Side chain swaps in a nanobody against a polysaccharide lyase beta-sandwich protein

The starting design is a nanobody modelled against the strands and loops of a polysaccharide lyase beta-sandwich domain-containing protein from Streptobacillus moniliformis. Every structure and change in binding described here comes from computation, not measurement.

Target: MKRLDNVAHIIKKDNILAINSWKSDKLYFDGIEINNEISLIRKVNGTNVSLTIADPNHRLSEAKIVLDGYYTSKDLPVINKNNKTIITFKLDKNGMSKTINLIKK

Starting design: QVQLVESGGGLVQPGGSLRLSCAASRSISSFFQMGWYRQAPGKERESVASHLSDGGTRYADSVKGRFTISRDNAKNTVYLQMNSLKPEDTAVYYCTTLSFSGEGLSWGQGTQVTVSS

Co-folded model of the target and the binder:
């Protein structure tokens, strides 16, 4: 279910998915699960996928993103299980954005 | 890189109003999100208001009905109209953007708002 006014704003246009999640319940859309108040942009170019994540409220020391399907990354470990990819990473306490580059298998 | 310049902060009495402006160095019609965040002394930064490229807006519960975010695409400027100001609104207010181009989150330098009798 997509609910802009309750928990998030979601924009999907061409190869870009953008999500601004404002309430802390689990949000699932288009193969991405988000559990926290964050802003996320996914860009897809063939098998190359980038995720840009921001936590401007500094509410997280750690973020968890779950993707449908299997992905790899050269820059951080990911867990591939049950046709999902789990990505856990630490966010800067200053609320800066972080970009994670992935390759879809 | 987008540059963001905030203005309009100042000292105001409780119940007063201020209008913050955020001028962007590029067309604001190309951004996914433009918003206002604030950080009070000793507190974490918090989202105040957001304006998305599709016209959607969001407000923190503490400011709903008192603050209004708007934009002027011709001037590349985002505004925060703050009415019925309270001492707990005292903070540095930051303008932010998140671009579709993948440049990450951009921040201005902030503008101080002080609500005091």
């Amino acid at each position: 279910m997509k609910r802009l006014d309750n928990v998030a704003h979601i924009i999907k246009k061409d190869n870009i998915l953008a999500i601004n999640s404002w309430k802390s319940d689990k949000l699932y859309f288009d193969g991405i699960e988000i559990n926290n108040e964050i802003s996320l942009i996914r860009k897809v170019n063939g098998t190359n996928v980038s995720l840009t994540i921001a936590d401007p409220n500094h509410r997280l020391s750690e973020a968890k993103i779950v993707l449908d399907g299997y992905y790899t990354s050269k820059d951080l470990p990911v867990i591939n299980k049950n046709n999902k990819t789990i990505i856990t990473f630490k966010l800067d306490k200053n609320g800066m954005s972080k970009t994670i580059n992935l390759i879809k298998k | 890189q987008v540059q963001l310049v905030e203005s309009g902060g100042g000292l105001v009495q409780p119940g007063g109003s201020l209008r913050l402006s955020c001028a962007a160095s590029r067309s604001i019609s190309s951004f996914f999100q433009m918003g206002w965040y604030r950080q009070a002394p000793g507190k974490e930064r918090e989202s105040v208001a957001s304006h998305l490229s599709d016209g959607g807006t969001r407000y923190a519960d503490s400011v709903k009905g008192r603050f209004t975010i708007s934009r002027d695409n011709a001037k590349n400027t985002v505004y925060l109209q703050m009415n019925s100001l309270k001492p707990e609104d005292t903070a540095v207010y930051y303008c932010t953007t998140l671009s579709f181009s993948g440049e990450g989150l951009s921040w201005g330098q902030g503008t101080q708002v002080t609500v005091s009798s």

Numbering runs sequentially along each chain, following no antibody scheme. The binder's CDR1 rests on the target's strands around Ala18 and Asn20, its CDR2 reaches target His9 and Trp22, and its CDR3 stretches from target Ile16 to Pro56. The framework meets the target's loop from Pro56 to His58.

Each variant is made from the incumbent, the best design so far, and compared with it. Swapped residues are always the binder's, and the residues they touch are the target's.

1. Problem: In CDR2, Ser53 grazes Ile11 and Gly56 has no steady contact. If we make Ser53Ile and Gly56His, do we lose predicted affinity? Solution: Yes, it falls, and the starting design stays. The variant has no reliable pose. Added bulk may disturb the loop, but neither swap can be singled out.

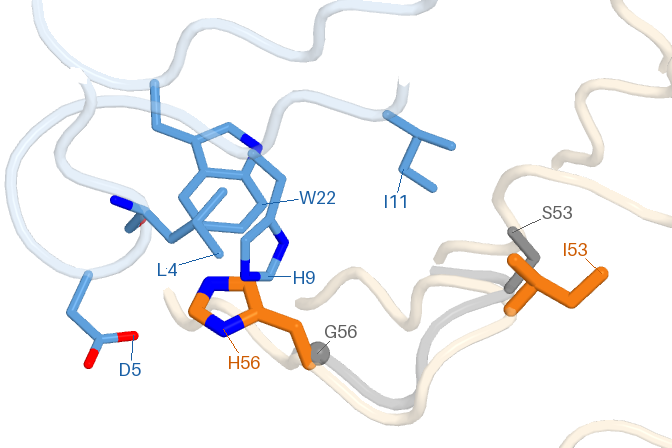
Ser53Ile and Gly56His overlaid on the earlier pose near target His9, Ile11 and Trp22, with old side chains gray, new ones orange and target residues blue. Throughout, dashed lines are the polar contacts of just the one model drawn; the discussion ignores those that don't recur across predictions.

2. Problem: Phe32 in CDR1 lies against Ile11, Ala18, Ile19, Asn20 and Ile41, while Ser99 in CDR3 brushes Ile41. Would the Phe32Trp, Ser99His variant bind less well than the incumbent? Solution: Yes, less well by prediction, so both swaps are dropped. Its placement is uncertain. Either larger side chain could crowd the surface around Ile41.

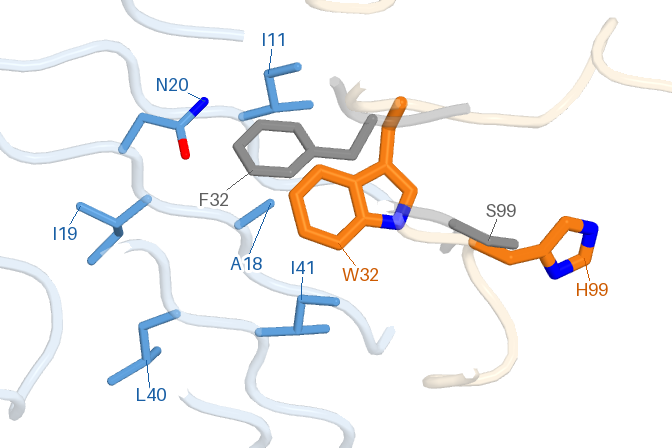
Phe32Trp and Ser99His with target Ile11, Ala18, Asn20 and Ile41.

3. Problem: Gln33 in CDR1 hydrogen-bonds to Asn20 and Ser39. After Gln33Arg, does the binder bind more or less avidly? Solution: More avidly, the prediction says, and this becomes the incumbent. Arg33 gives up those bonds here and leans on Pro56. Binder Leu52 gains Asn20 and binder Gly102 makes a backbone hydrogen bond to Thr52, though binder Phe100 leaves Ile16. Arginine's longer reach may let the loops settle more favorably.

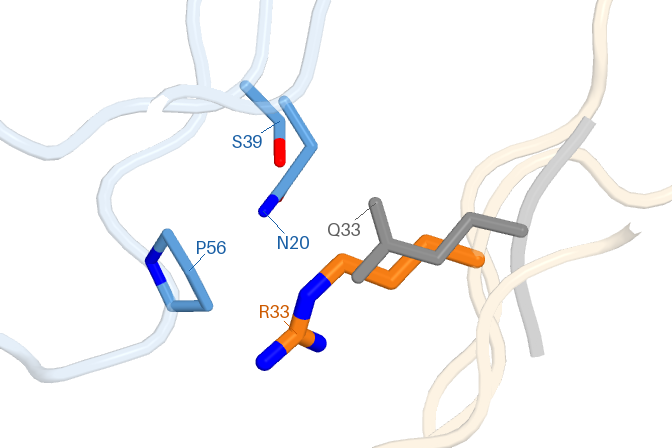
Gln33Arg with target Asn20, Ser39 and Pro56.

4. Problem: Arg58 in CDR2 rests on Trp22 and forms a salt bridge with Glu37. Could you tell me whether Arg58Lys is likely to hurt the interaction? Solution: Yes, it is predicted to hurt, and Arg58 stays. Lysine keeps Trp22 but misses Glu37. In this design, losing the charge pair may outweigh a hydrogen bond gained between binder Arg33 and Asn20.

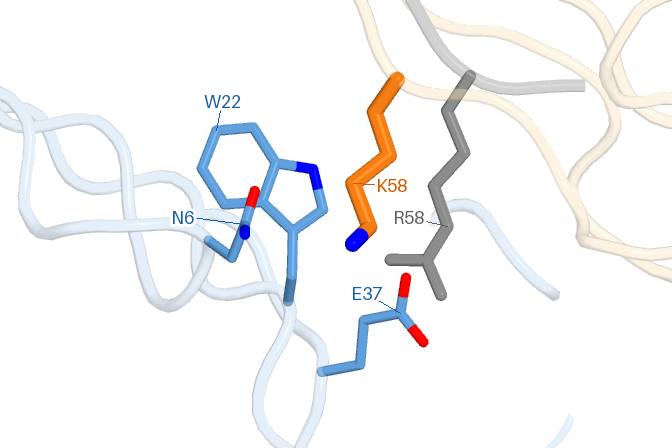
Arg58Lys with target Asn6, Trp22 and Glu37.

5. Problem: Leu52 in CDR2 sits against His9, Asn20 and Trp22. Does the Leu52Ile variant hold the target more tightly? Solution: Seemingly yes, as modelled, and Ile52 is carried forward. It keeps His9 and Asn20 but lets go of Trp22, while binder Phe32 loses a contact with His9. The contacts do not explain the gain; perhaps the beta-branched side chain steadies CDR2.

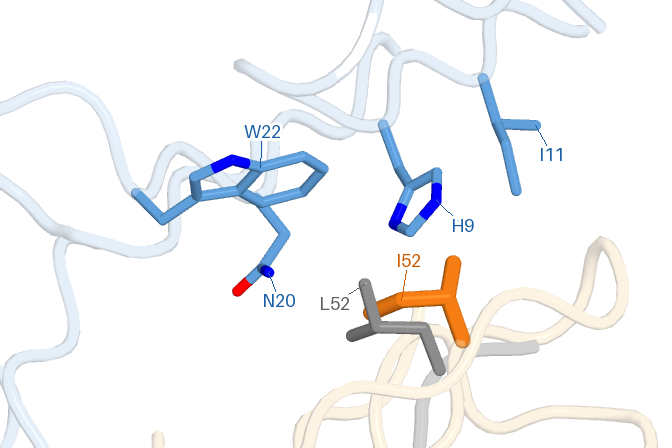
Leu52Ile with target His9, Ile11, Asn20 and Trp22.

6. Problem: Phe100 in CDR3 covers Ile11, Ile16 and Ala18. If we make Phe100Tyr, do we lose affinity? Solution: No, predicted affinity is about the same, and the incumbent stands. Tyr100 keeps only Ala18, while binder Gly102 adds a backbone hydrogen bond to Thr99. A six-membered aromatic ring seems to suffice, with no net benefit from the hydroxyl.

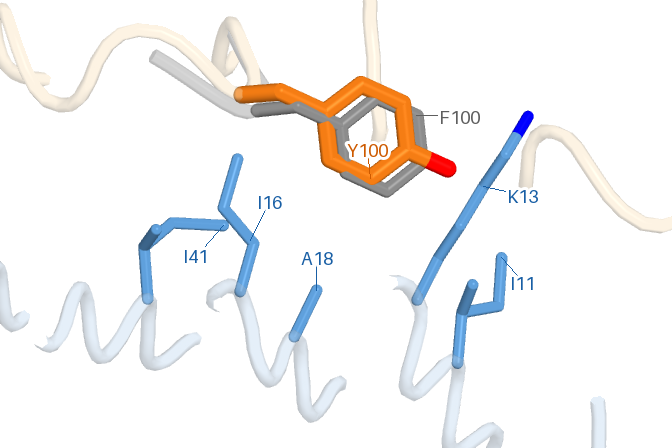
Phe100Tyr with target Ile11, Ile16 and Ala18.

7. Problem: Asp54 in CDR2 touches His9 and holds Arg3 through a salt bridge and a backbone hydrogen bond. Would the Asp54Ala variant bind less well? Solution: Yes, far less well in the prediction, so Asp54 remains. Ala54 touches only Met1. Binder Phe32 loses Ile41 and binder Tyr37 and Arg45 lose Met96, although binder Gly104 gains a backbone bond to Ser97. Removing the polar side chain may unsettle the wider interface.

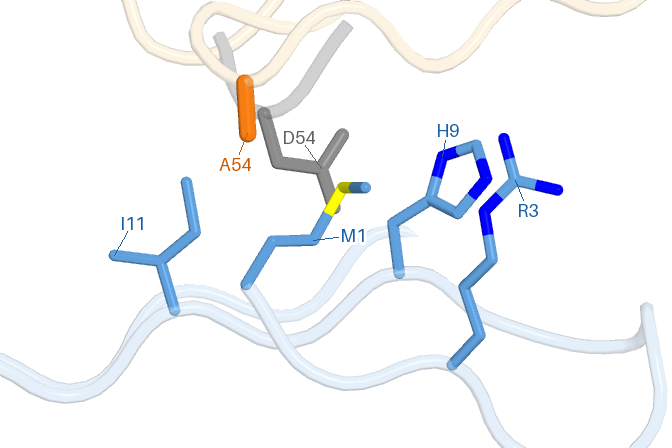
Asp54Ala with target Met1, Arg3 and His9.

8. Problem: Ile52 nestles against His9 and Asn20. After Ile52Ser, is binding more or less avid? Solution: Much less avid, the model suggests, and the swap is discarded. Ser52 hydrogen-bonds to both residues and still lies against His9, and binder Arg33 gains a bond to Ser39. These bonds probably cannot repay the lost hydrophobic bulk, since polar groups must shed water to form them.

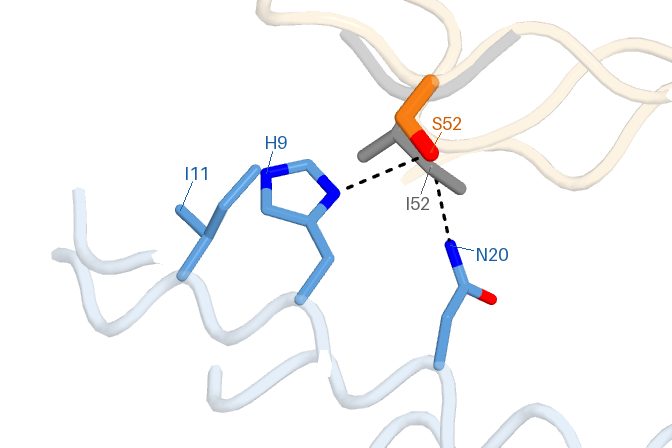
Ile52Ser with target His9, Ile11 and Asn20.

9. Problem: Phe32 occupies the patch between Ile11 and Ile41. Leu105 in CDR3 contacts Ala54, Pro56 and Met96, with a backbone bond to Ser97. Are Phe32Asn and Leu105Val together likely to hurt the interaction? Solution: Yes, the predicted harm is large, and neither is kept. No dependable pose emerges. Both swaps shrink hydrophobic contacts, so either or both could be responsible.

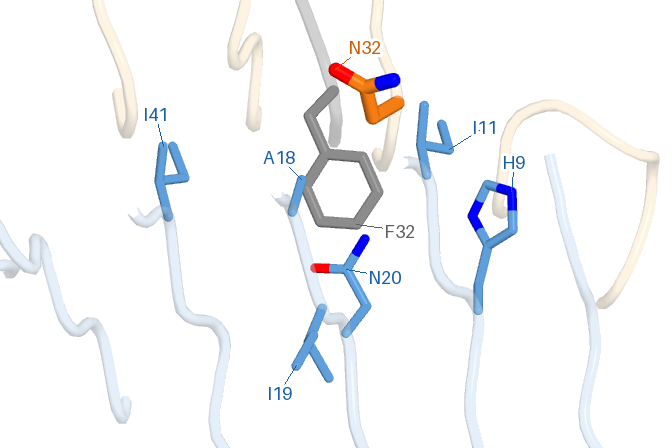
Phe32Asn with target Ile11, Ala18, Asn20 and Ile41.

10. Problem: Arg33 now hydrogen-bonds to Asn20, and Ile52 contacts His9 and Asn20. Does the Arg33Phe, Ile52Leu variant hold on more tightly? Solution: Seemingly not; its predicted grip loosens greatly, and the incumbent stays. Phe33 only skims Asn20 and Ser39, and Leu52 keeps just His9. The framework shifts from Met96 to Pro56, and binder Phe100 loses Ile11. Phenylalanine cannot replace arginine's hydrogen bond, but leucine already fared worse than isoleucine at 52, so both may contribute.

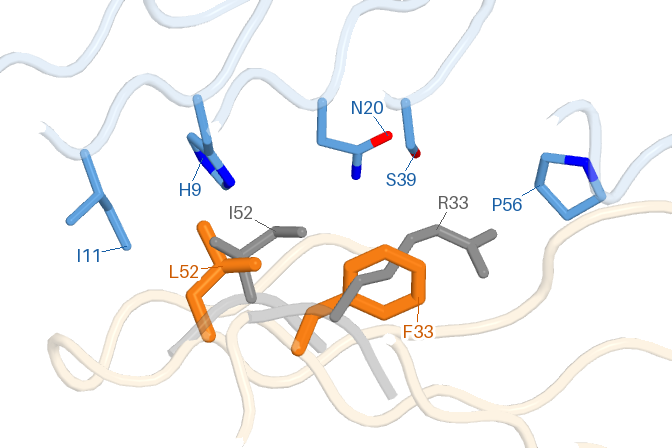
Arg33Phe and Ile52Leu with target His9, Asn20, Ser39 and Pro56.

11. Problem: Ile52 meets His9 and Asn20, while Gly104 in CDR3 lightly touches Thr52 and Ser97. If we make Ile52Thr and Gly104Ala, do we lose affinity? Solution: Yes, computed affinity falls sharply, and both are dropped. The variant cannot be placed with confidence. Threonine may be too small and polar, as serine seemed to be, though alanine could also strain CDR3.

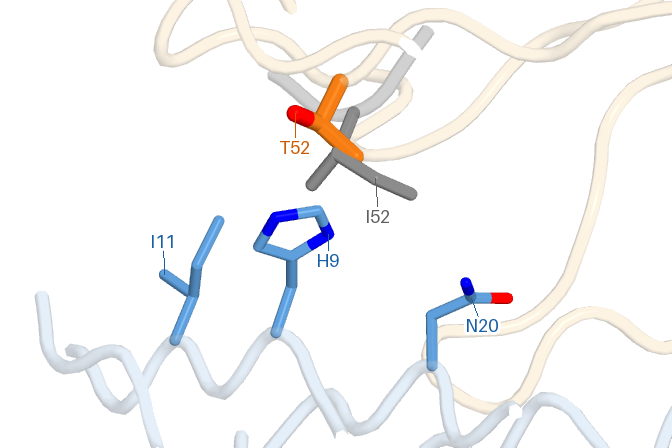
Ile52Thr overlaid on the earlier pose, with target His9, Ile11 and Asn20.

12. Problem: Ser30 in CDR1 has no lasting contact, and Arg58 now only rests on Trp22. Would the Ser30Asp, Arg58Lys variant bind less well? Solution: No, it is expected to bind better, and both swaps join the incumbent. Asp30 makes no steady contact, while Lys58 keeps Trp22 and pairs with Glu37. Binder Ile52 gains Trp22, the framework trades Met96 for His58, and binder Leu105 leaves Pro56. The salt bridge may help, but lysine alone fared worse in an earlier design, so the credit stays with the pair.

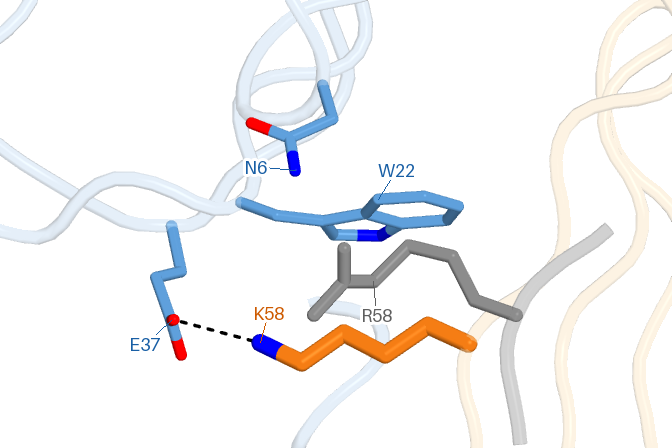
Arg58Lys with target Asn6, Trp22 and Glu37.

13. Problem: Ile28 in CDR1 makes no steady contact, and Ser53 just reaches Ile11. After Ile28Leu and Ser53Ala, does the binder bind more or less avidly? Solution: More avidly, by prediction, and both are carried forward. Neither position changes its contacts. Binder Leu98 gains Ala54, and binder Leu105 regains Pro56 and its backbone bond to Ser97, while binder Tyr37 leaves His58. The benefit looks indirect, perhaps through loop shape, and cannot be assigned to one swap.

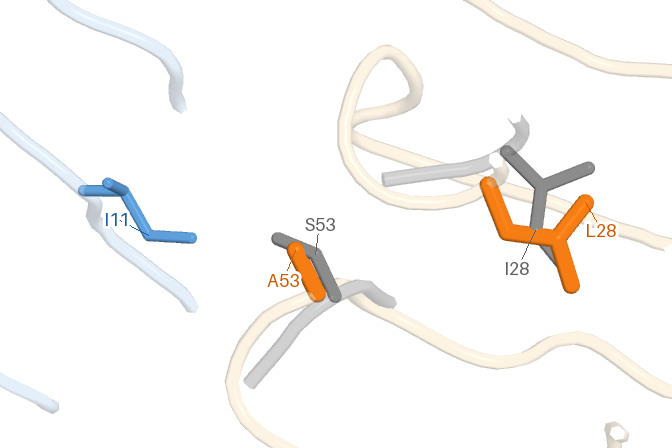
Ile28Leu and Ser53Ala with target Ile11.

14. Problem: Phe100 now lies against Ile11, Lys13 and Ala18. Could you say whether Phe100His is likely to hurt the interaction? Solution: Yes, it is predicted to hurt badly, so Phe100 stays. There is no trustworthy pose. Histidine's smaller, more polar ring probably suits this largely hydrophobic patch less well than phenylalanine or tyrosine does.

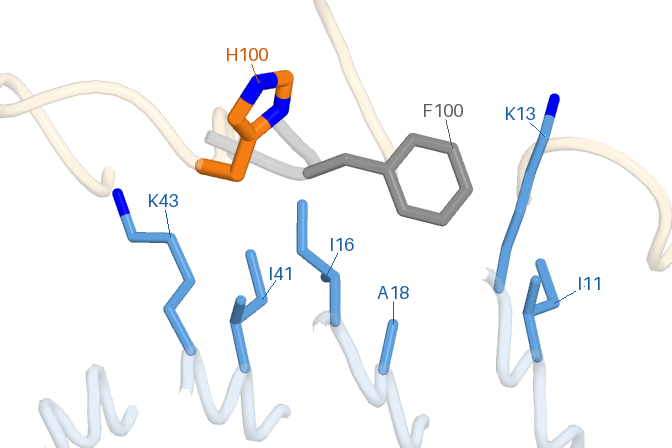
Phe100His with target Ile11, Lys13, Ile16 and Ala18.

15. Problem: Phe32 retains its contacts with Ile11, Ala18, Ile19, Asn20 and Ile41, and Gly56 grazes His9. Does the Phe32Trp, Gly56Lys variant hold on more tightly? Solution: Seemingly not; its modelled grip is far looser, and the incumbent stands. Its position is unresolved. Tryptophan may be too large, or the loop may need glycine; neither position's enlargement is tested alone.

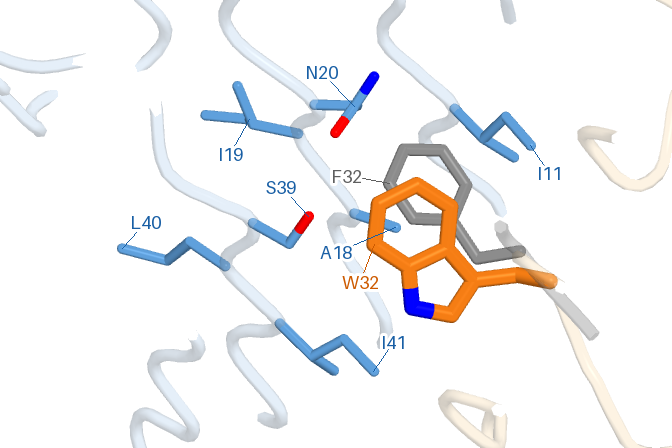
Phe32Trp with target Ile11, Ala18, Asn20 and Ile41.

16. Problem: Phe32 spans the strands carrying Ile11, Ala18 and Ile41. If we make Phe32Thr, do we lose affinity? Solution: Yes, predicted affinity drops steeply, and Phe32 is retained. Thr32 keeps Ile41 and hydrogen-bonds to Asn20, while binder Arg33 loses its own bond to Asn20. This lone swap suggests that a small polar side chain cannot replace the ring's broad cover.

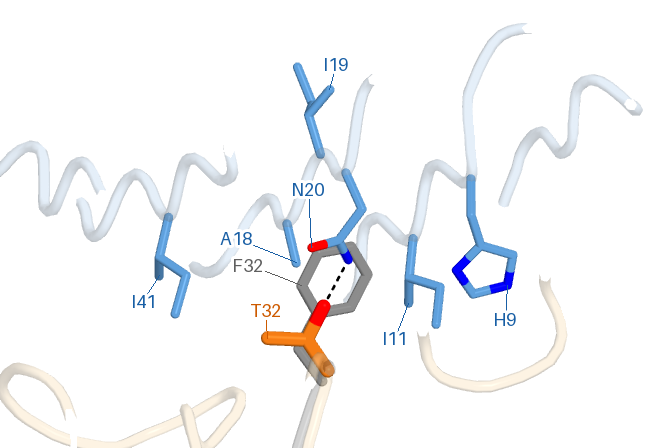
Phe32Thr with target Ile11, Ala18, Asn20 and Ile41.

17. Problem: Lys58 leans on Trp22, and Phe100 on Ile11, Lys13 and Ala18. Would the Lys58Arg, Phe100Asp variant bind less well? Solution: Yes, far less well as computed, and neither swap is kept. No convincing pose results. Earlier incumbents carried Arg58, so suspicion falls on placing a charge against a hydrophobic patch, even with Lys13 nearby, though this variant cannot separate the two.

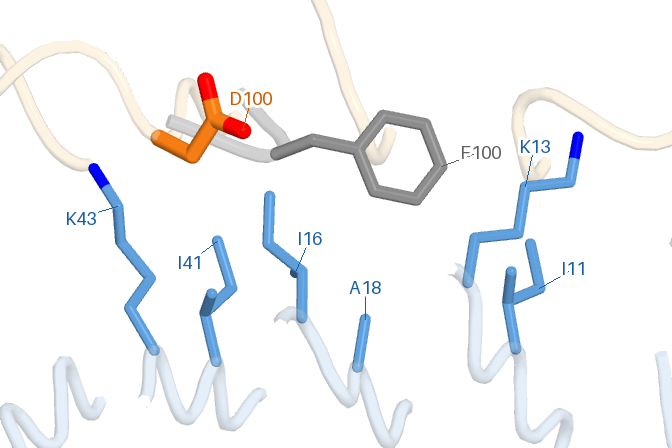
Phe100Asp with target Ile11, Lys13, Ile16 and Ala18.

18. Problem: Asp54 now lies against His9 and hydrogen-bonds to it. After Asp54Ser, is binding more or less avid? Solution: Apparently neither; predicted binding is about unchanged, and the incumbent stays. Ser54 only brushes His9 and Ile11, while binder Lys58 regains its salt bridge with Glu37, which may compensate. Charge at 54 seems dispensable here, although alanine fared badly when aspartate was paired with Arg3.

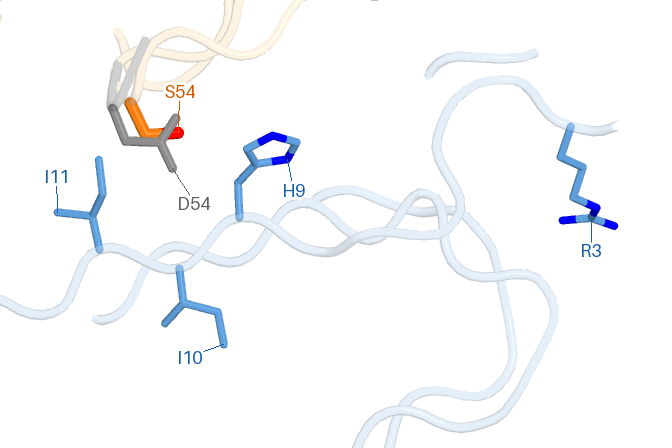
Asp54Ser with target Arg3, His9 and Ile11.

The best design overall is variant 13, carrying Ile28Leu, Ser30Asp, Gln33Arg, Leu52Ile, Ser53Ala and Arg58Lys. It is predicted to bind far better than the start, with a confidently modelled interface.

Final design: QVQLVESGGGLVQPGGSLRLSCAASRSLSDFFRMGWYRQAPGKERESVASHIADGGTKYADSVKGRFTISRDNAKNTVYLQMNSLKPEDTAVYYCTTLSFSGEGLSWGQGTQVTVSS

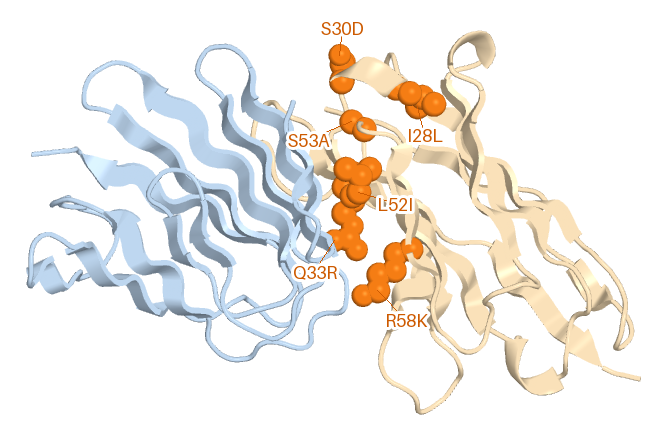
The final complex, with the target pale blue, the binder pale orange and side chains that differ from the start as orange spheres.

What does this target want from a binder? The predictions favor two aromatic rings on the patch around target Ile11 and Ala18: phenylalanine at binder position 32, and phenylalanine or tyrosine at 100. They favor arginine at 33, which finally reaches target Asn20, Ser39 and Pro56, and isoleucine at 52, against target His9, Asn20 and Trp22. Position 54 accepts polar aspartate or serine, and whether lysine or arginine suits 58, over target Trp22, seems to depend on the rest of the design. Binder Leu98 and Leu105 add hydrophobic cover around target Ala54, supported by CDR3 backbone hydrogen bonds and framework contacts, though none of these is tested alone.

The predictions disfavor small or polar replacements at 32 and 52, even ones that add hydrogen bonds, as well as histidine at 100 and alanine at 54. Aspartate at 100, phenylalanine at 33 and extra bulk at 32, 53 or 56 also look unpromising, on the weaker evidence of paired swaps.